The starting design was an 83-residue minibinder modelled against an AtaL-like protein from an unclassified Marinobacter.

Target sequence: MEFEHVVQVNDLKDASIPNLTRKQLWEGLVMRAEAPQHFVIGLGEFELDWQTDKRLKRSLELPGLVVDDLVTFNEGQFVHYEIIPTATVAGGSLTMTIEEPEPQNC

Starting binder sequence: ESKYEKIIKKMQELYDKGFSSEEILEKILEEFDDDDDDGPAVRIFIFYLNSAYAVLDFLKKKNGSPGKKASPLYLILTFRFKQ

Predicted complex (target, then binder):
Amino acid sequence: MEFEHVVQVNDLKDASIPNLTRKQLWEGLVMRAEAPQHFVIGLGEFELDWQTDKRLKRSLELPGLVVDDLVTFNEGQFVHYEIIPTATVAGGSLTMTIEEPEPQNC
Amino acid sequence: ESKYEKIIKKMQELYDKGFSSEEILEKILEEFDDDDDDGPAVRIFIFYLNSAYAVLDFLKKKNGSPGKKASPLYLILTFRFKQ
Repeated sequence: MEFEHVVQVNDLKDASIPNLTRKQLWEGLVMRAEAPQHFVIGLGEFELDWQTDKRLKRSLELPGLVVDDLVTFNEGQFVHYEIIPTATVAGGSLTMTIEEPEPQNC
Repeated sequence: ESKYEKIIKKMQELYDKGFSSEEILEKILEEFDDDDDDGPAVRIFIFYLNSAYAVLDFLKKKNGSPGKKASPLYLILTFRFKQ
């Protein structure tokens, strides 16, 4: 089963709303993966084990359970989290994709 | 409507109202983190989704530039479940 949820990042109609560049968003997605202690509330201990410069294996101690995942970075495009199945966790995935429709040149 | 879809909708609603990621997480866990068969999967989903909103809020406060020109920009979250 697959679910897709779209989050609008920039609101071009309201100039008072902060906007991000694609590069800034990408750096944030990387930071979310590499520094989970800043974004995962209640995170206990965690371990990071870089497999390559584009693949990161993680072990995260969430409240009430431990999750292992394998993170794949496709620079500037997406970050894929593969959740490793265990006796208590069936596995699954999350992909976070940046979408920038056609440039607003017209 | 599935439990996951209800969580997504509620979390987006709270984010749009300006709640912090900690407030959102607390409200979502209180309402949706149940002792059902799917408890671990739902909890993982909640934490992974909540942290995505946390990074957006952080980036906008740190790096956001009000004013003129930016491209339309979207973050697509694609979840896959095993059965």

The binder's third helix lay along a largely hydrophobic surface that included target Leu25, Phe39 and Leu62. Its C-terminal strand, from Tyr74 to Phe81, paired through backbone hydrogen bonds with the target's N-terminal strand on one side and the strand containing target Thr95 on the other. All structures were computed, and every statement about binding rests on a prediction for the interface rather than a measurement. Each candidate was made from, and compared with, the best design so far, called the working design.

The first candidate, A52L+L59N+I76H, was predicted to be harmless but no improvement, and was not kept. Binder Leu52 reached target Arg32 and Met96, which alanine had only grazed. Binder Asn59 traded packing on target Leu25 and Gly28 for a hydrogen bond to the Gln24 backbone. On the binder's strand, His76 hydrogen-bonded to target Glu4 and Glu99, polar partners that isoleucine could only rest against.

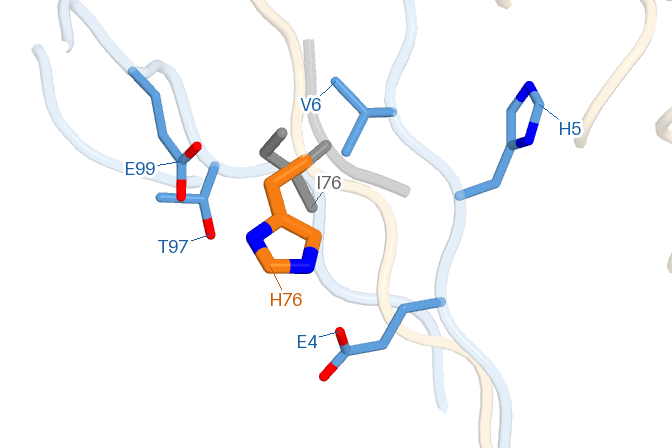
I76H with target Glu4, Val6, Thr97 and Glu99; in close-ups the old side chain is gray, the new one orange and target residues blue. Dashes in these pictures mark polar contacts in a single prediction; the discussion ignores those that don't recur across predictions.

Q12H+R43Y+N63W ranked level with the working design and was set aside. The broad ring of binder Trp63 extended that position's packing from target Gln24 to Glu27 and Met31, and binder Tyr43 added contact with target Pro63. Binder His12, however, lacked glutamine's hydrogen bond to target His5, so gains and losses may have cancelled.

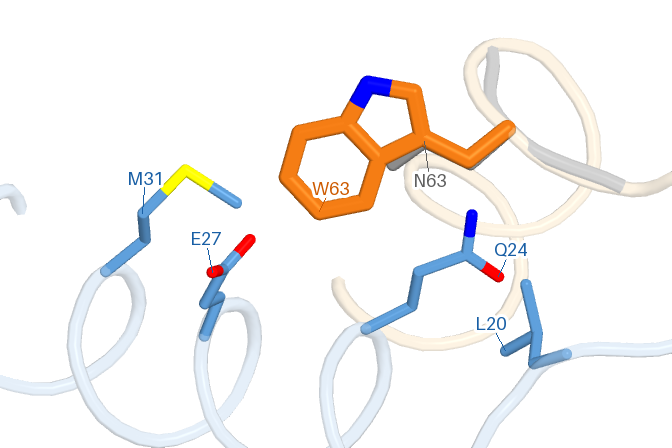
N63W with target Leu20, Gln24, Glu27 and Met31.

P72L+T78R was predicted to be tolerated, without any gain. The long, positive side chain of binder Arg78 formed salt bridges with target Glu2 and Glu4, which threonine could not do. In the preceding loop, binder Leu72 lost proline's contact with target Pro101, and binder Leu73 lost its backbone bond to target Asn10.

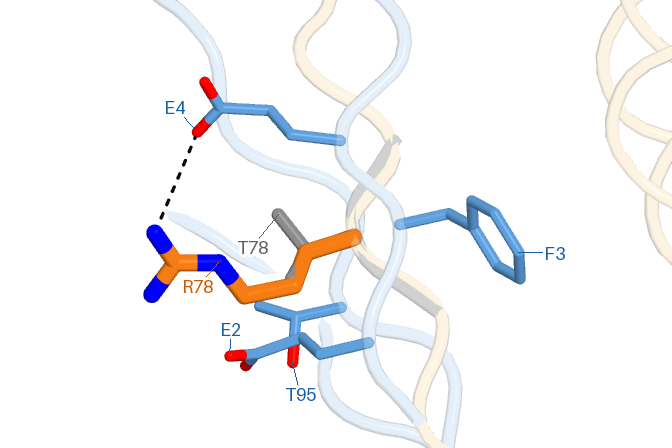
T78R with target Glu2, Phe3, Glu4 and Thr95.

The ranking also held steady for F47Y+V55I+N63Y. In the third helix, binder Tyr47 covered target Leu62 and Pro63 as phenylalanine had, and Tyr63 hydrogen-bonded to target Glu27. Binder Ile55, slightly larger than valine, additionally reached target Leu29 and Met96, while binder Ser51 lost contact with target Phe39. The starting design stayed in place.

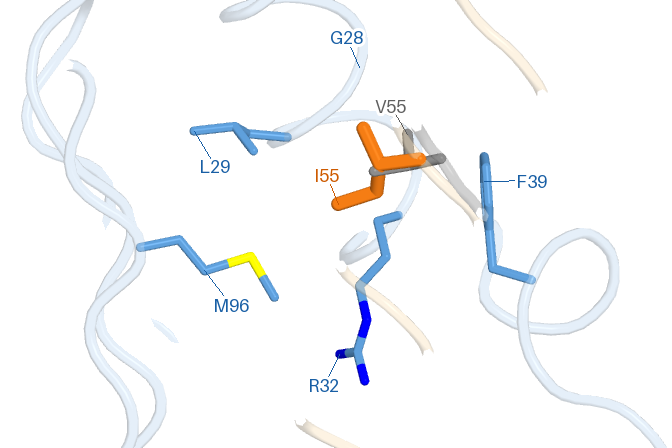
V55I with target Gly28, Leu29, Arg32, Phe39 and Met96.

N63W+T78R was computed to be neutral and was not adopted. Binder Trp63 again spread over target Gln24, Glu27 and Met31, but the pose shifted. Binder Arg78 now paired with the backbone of target Thr97 instead of Thr95 and formed salt bridges with Glu4 and Glu99, while binder Ser71 lost its bonds to target Asn10 and Glu100. The strand appeared to have slipped along its partners.

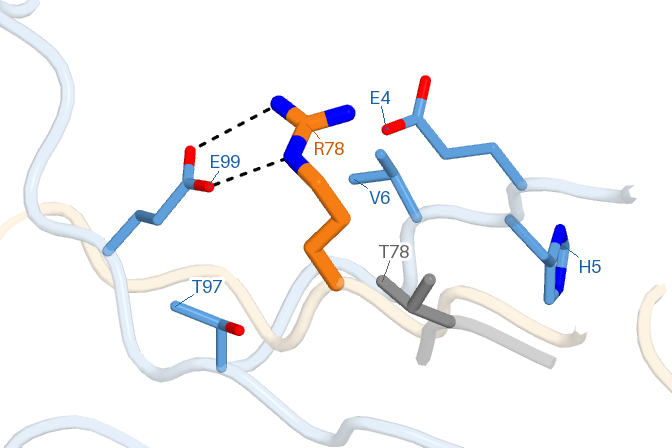
T78R with target Glu4, His5, Val6, Thr97 and Glu99, the old binder overlaid on the new pose.

E22M+L56Y+L77F was predicted to be harmful and was dropped. Binder Met22 still touched target Ile41, Tyr56 pressed on target Val7 and Val9 where leucine had hardly reached, and Phe77 added contact with Val7. Two new rings beside the same valine may have caused crowding, although the contacts did not establish this.

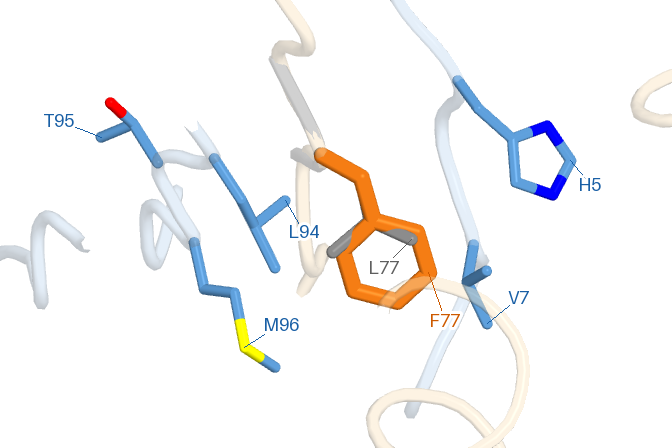
L77F with target His5, Val7, Leu94, Thr95 and Met96.

K60R+L77G+F81I ranked neither higher nor lower, leaving the working design unchanged. Binder Arg60 kept lysine's hydrogen bond to the backbone of target Val9, and Ile81 packed on target Phe3 as phenylalanine had. Binder Gly77 gave up all packing on target His5 and Met96 but retained its backbone bond to His5, suggesting that the leucine side chain was dispensable in this setting.

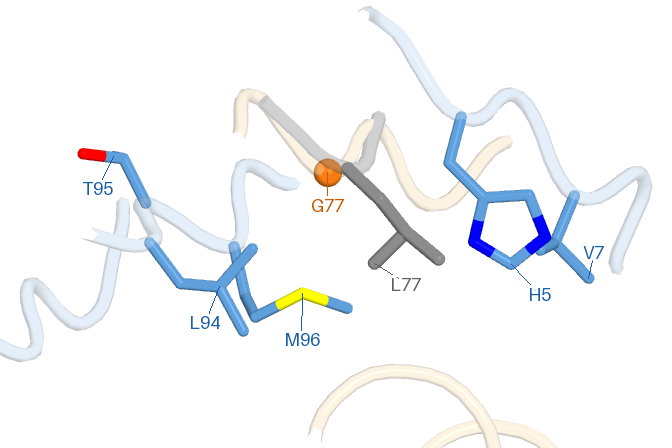
L77G with target His5, Val7, Leu94, Thr95 and Met96.

Y48F+L59M+I76M was predicted to be tolerated but brought no advantage, and was not retained. Without its hydroxyl, binder Phe48 lost the hydrogen bond to target Asp69, yet stayed against Ile83 and Leu94. The methionines at binder positions 59 and 76 preserved much of the earlier packing. The hydroxyl therefore seemed inessential.

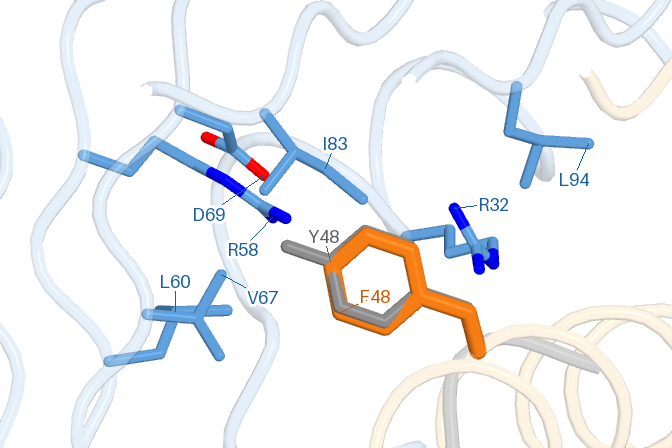
Y48F with target Arg32, Val67, Asp69, Ile83 and Leu94.

T78R+F81I was predicted to be advantageous and became the working design. Binder Arg78 formed a salt bridge with target Glu4 while keeping threonine's backbone bond to Thr95, and binder Ile81 held the same contacts with target Met1 and Phe3 as its predecessor. Binder Arg80 switched its salt bridge from target Glu2 to Glu82. Charge pairing on this acidic face plausibly contributed, but each change had already appeared in a neutral candidate, so neither could be credited alone.

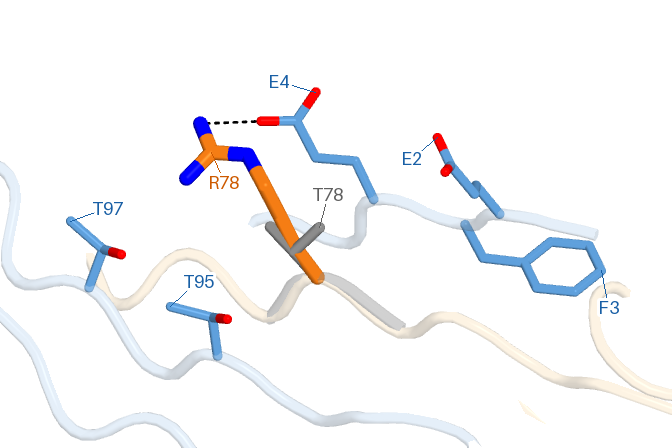
T78R with target Glu2, Phe3, Glu4, Thr95 and Thr97.

Y4F+F47V+Y53S ranked far lower than the new working design and was discarded. Binder Phe4 preserved tyrosine's packing on target Met1 and Phe3. Binder Val47, by contrast, was too short to cover target Leu62 and Pro63, and Ser53 lost both the hydrogen bond to target His5 and the packing on Val7. Removing these two rings from the third helix was the likeliest cause.

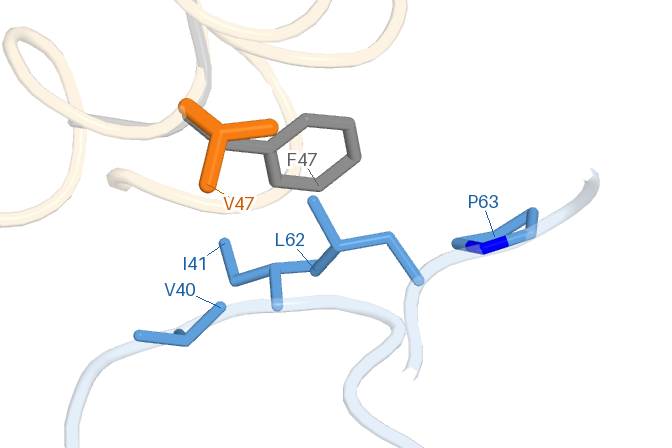
F47V with target Val40, Ile41, Leu62 and Pro63.

G64I+L77V was computed to be unfavorable and was not kept. Binder Val77 packed on target Leu94 instead of His5 and Met96, but the earlier tolerance of glycine there argued against lost packing as the explanation. Binder Ile64 scarcely met the target, and neighboring Ser65 lost its backbone bond to target Asn19. The loop may have needed glycine's freedom to turn.

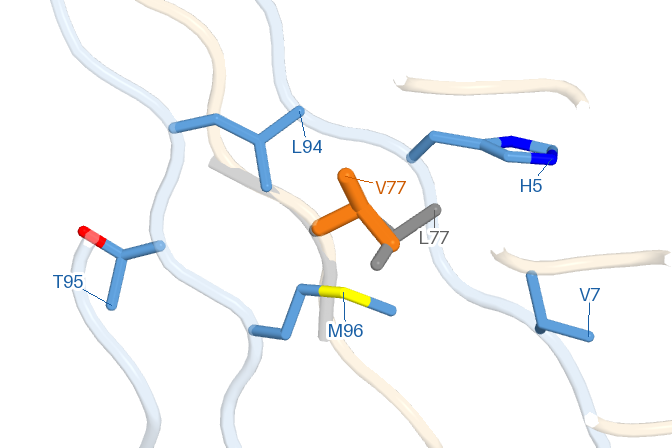
L77V with target His5, Val7, Leu94, Thr95 and Met96.

F47M+S51F+G64V was predicted to be severely damaging and was rejected. Binder Met47 kept contact with target Leu62 but not Pro63. Binder Phe51 packed on target Arg32 and Val40, replacing a small serine that had hydrogen-bonded to Arg32 and touched Phe39. With valine at binder position 64, the bond from Ser65 to target Asn19 vanished again. Any of the three changes could have contributed.

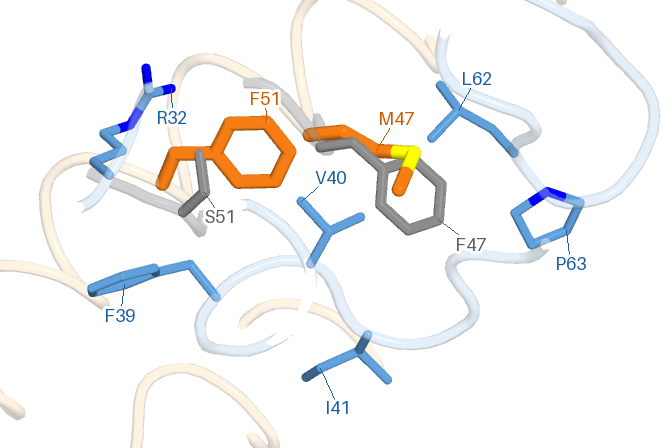
S51F and F47M with target Arg32, Phe39, Val40, Ile41, Leu62 and Pro63.

L25V+V55W ranked lower, and the working design stood. Binder Val25 still touched target Ile41. Binder Trp55 added packing on target Leu25, Leu29 and Met96 and a hydrogen bond to the Gly28 backbone, but adjacent binder Ala54 lost target Phe39. Despite its extra contacts, the large ring may have wedged the helix away, or the shorter Val25 may have weakened the binder's own packing.

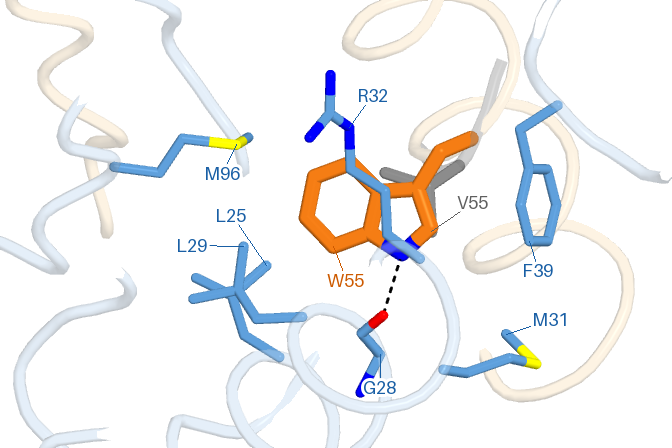
V55W with target Leu25, Gly28, Leu29, Arg32, Phe39 and Met96.

Y53Q+V55L was computed to be strongly unfavorable and was dropped. Binder Gln53 made no hydrogen bond to target His5 and only brushed Val7, and binder Gln12 also lost His5. Binder Leu55 added contact with target Leu29, while binder Ala54 again lost target Phe39. Both replacements of Tyr53 had now accompanied steep falls, implicating that residue, although leucine's shape may also have fitted less well than isoleucine's.

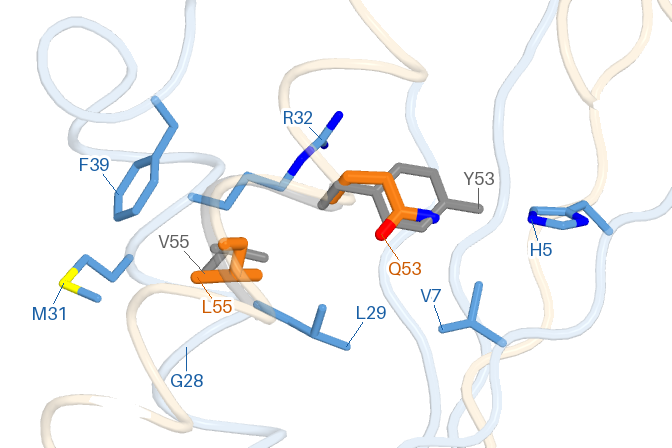
V55L and Y53Q with target His5, Val7, Gly28, Leu29, Arg32 and Phe39.

L25S+R43Q+L73E was predicted to be very harmful and was not carried forward. Binder Ser25 stayed against target Ile41, and Gln43 kept a hydrogen bond to target Pro63 but lost Leu65. The greatest disruption was at binder position 73, where leucine had packed among target Val9, Arg22 and Leu25 and made backbone bonds to Val9 and Asn10. Glutamate lost all of this and sat near target Glu100, probably adding charge repulsion.

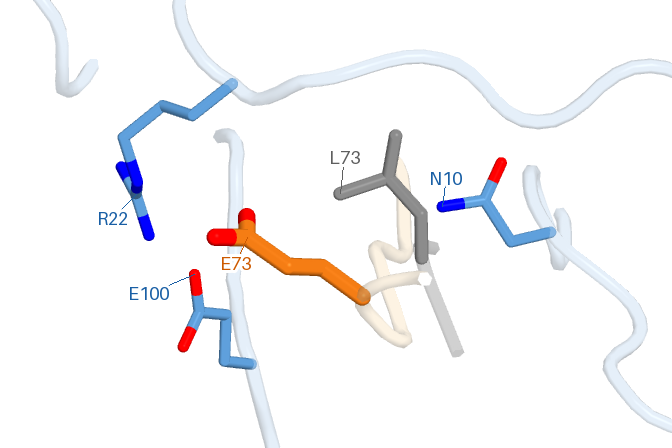
L73E with target Asn10, Arg22 and Glu100, the old binder overlaid on the new pose.

I8L+I76T+I81V ranked lower and was set aside. Binder Leu8 and Val81 retained their predecessors' contacts. Binder Thr76 gained a hydrogen bond to target Glu99 but lost packing on Val6, which isoleucine, histidine and methionine had all reached. That loss may have mattered, as may the broken salt bridge between binder Arg80 and target Glu82.

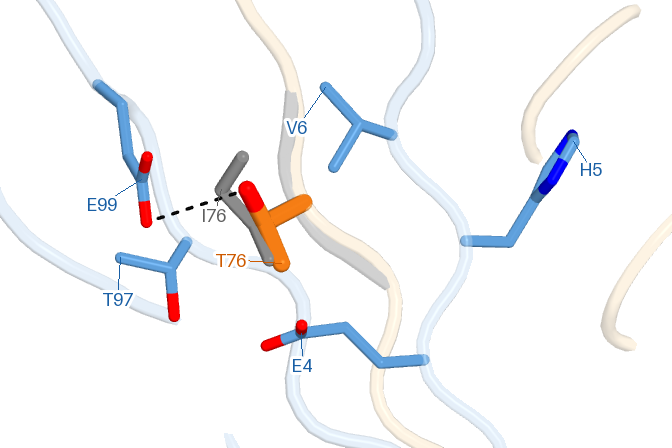
I76T with target Glu4, His5, Val6, Thr97 and Glu99.

F47Y+N63W+P66K was computed to be favorable and became the working design, with T78R+F81I retained. Binder Tyr47 preserved the ring over target Leu62 and Pro63, and Trp63 covered target Gln24, Glu27 and Met31. Binder Lys66 touched target Ser16 as well as Pro18, proline's partner. Broader coverage around the helix end and loop may explain the gain. F47Y and N63W had each appeared in neutral candidates, and P66K was never tested alone, so the credit belonged to the combination.

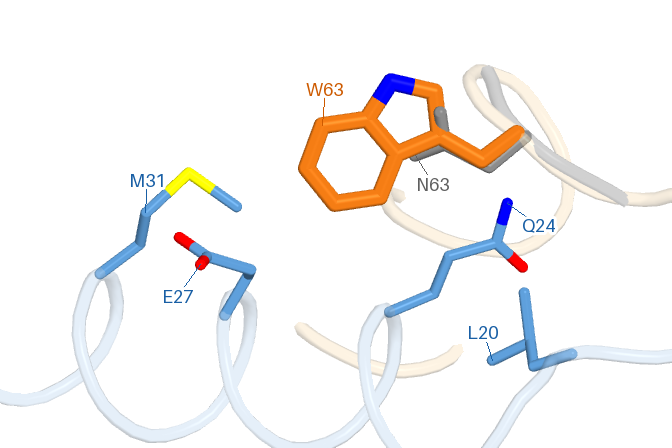
N63W with target Leu20, Gln24, Glu27 and Met31.

L75N+L77A ranked much lower and was discarded. Both binder residues kept their backbone bonds, and Ala77 still touched target Met96, though no longer His5. Polar Asn75 lost leucine's packing on target Leu29 and Met96. Because even glycine had been tolerated at position 77, the loss at 75 was the more likely cause, perhaps worsened by shrinking both side chains together.

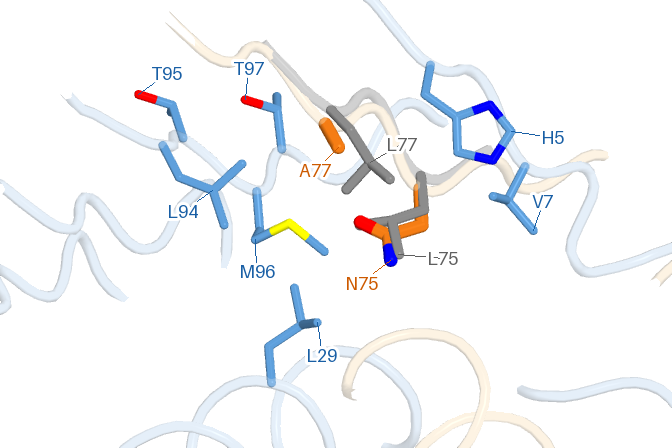
L75N and L77A with target His5, Val7, Leu29, Leu94 and Met96.

The best design overall carried F47Y+N63W+P66K+T78R+F81I. It ranked far higher than the starting design, and its interface was predicted with confidence.

Final binder sequence: ESKYEKIIKKMQELYDKGFSSEEILEKILEEFDDDDDDGPAVRIFIYYLNSAYAVLDFLKKKWGSKGKKASPLYLILRFRIKQ

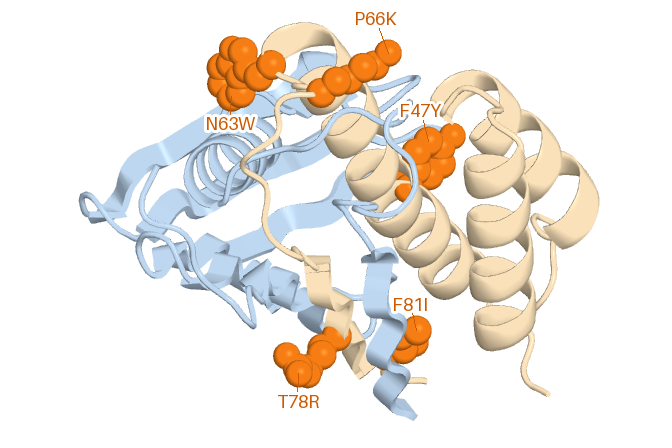
The final complex, with the target in pale blue, the binder in pale orange and side chains that differ from the start as orange spheres.

Although no change was tested singly, the predictions favored a binder strand paired with both flanking target strands and anchored by hydrophobic side chains. These were leucine at binder position 73 against target Val9 and Leu25, and leucine at 75 against target Leu29 and Met96. On the strand's acidic side, they favored arginine at binder position 78 near target Glu4, together with isoleucine at 81 on target Phe3, and a side chain at 76 able to reach target Val6.

Along the binder's third helix, the predictions favored an aromatic ring at 47 over target Leu62 and Pro63, tyrosine at 53 against target His5 and Val7, serine at 51 beside target Arg32, and valine or isoleucine at 55. Tryptophan at 63, over target Glu27 and Met31, did best alongside binder Tyr47 and Lys66. They disfavored candidates that put a negative charge at binder position 73 near target Glu100, a polar residue at 75, bulky rings at 51 or 55, or a branched residue in place of Gly64, or that removed the rings at 47 or 53.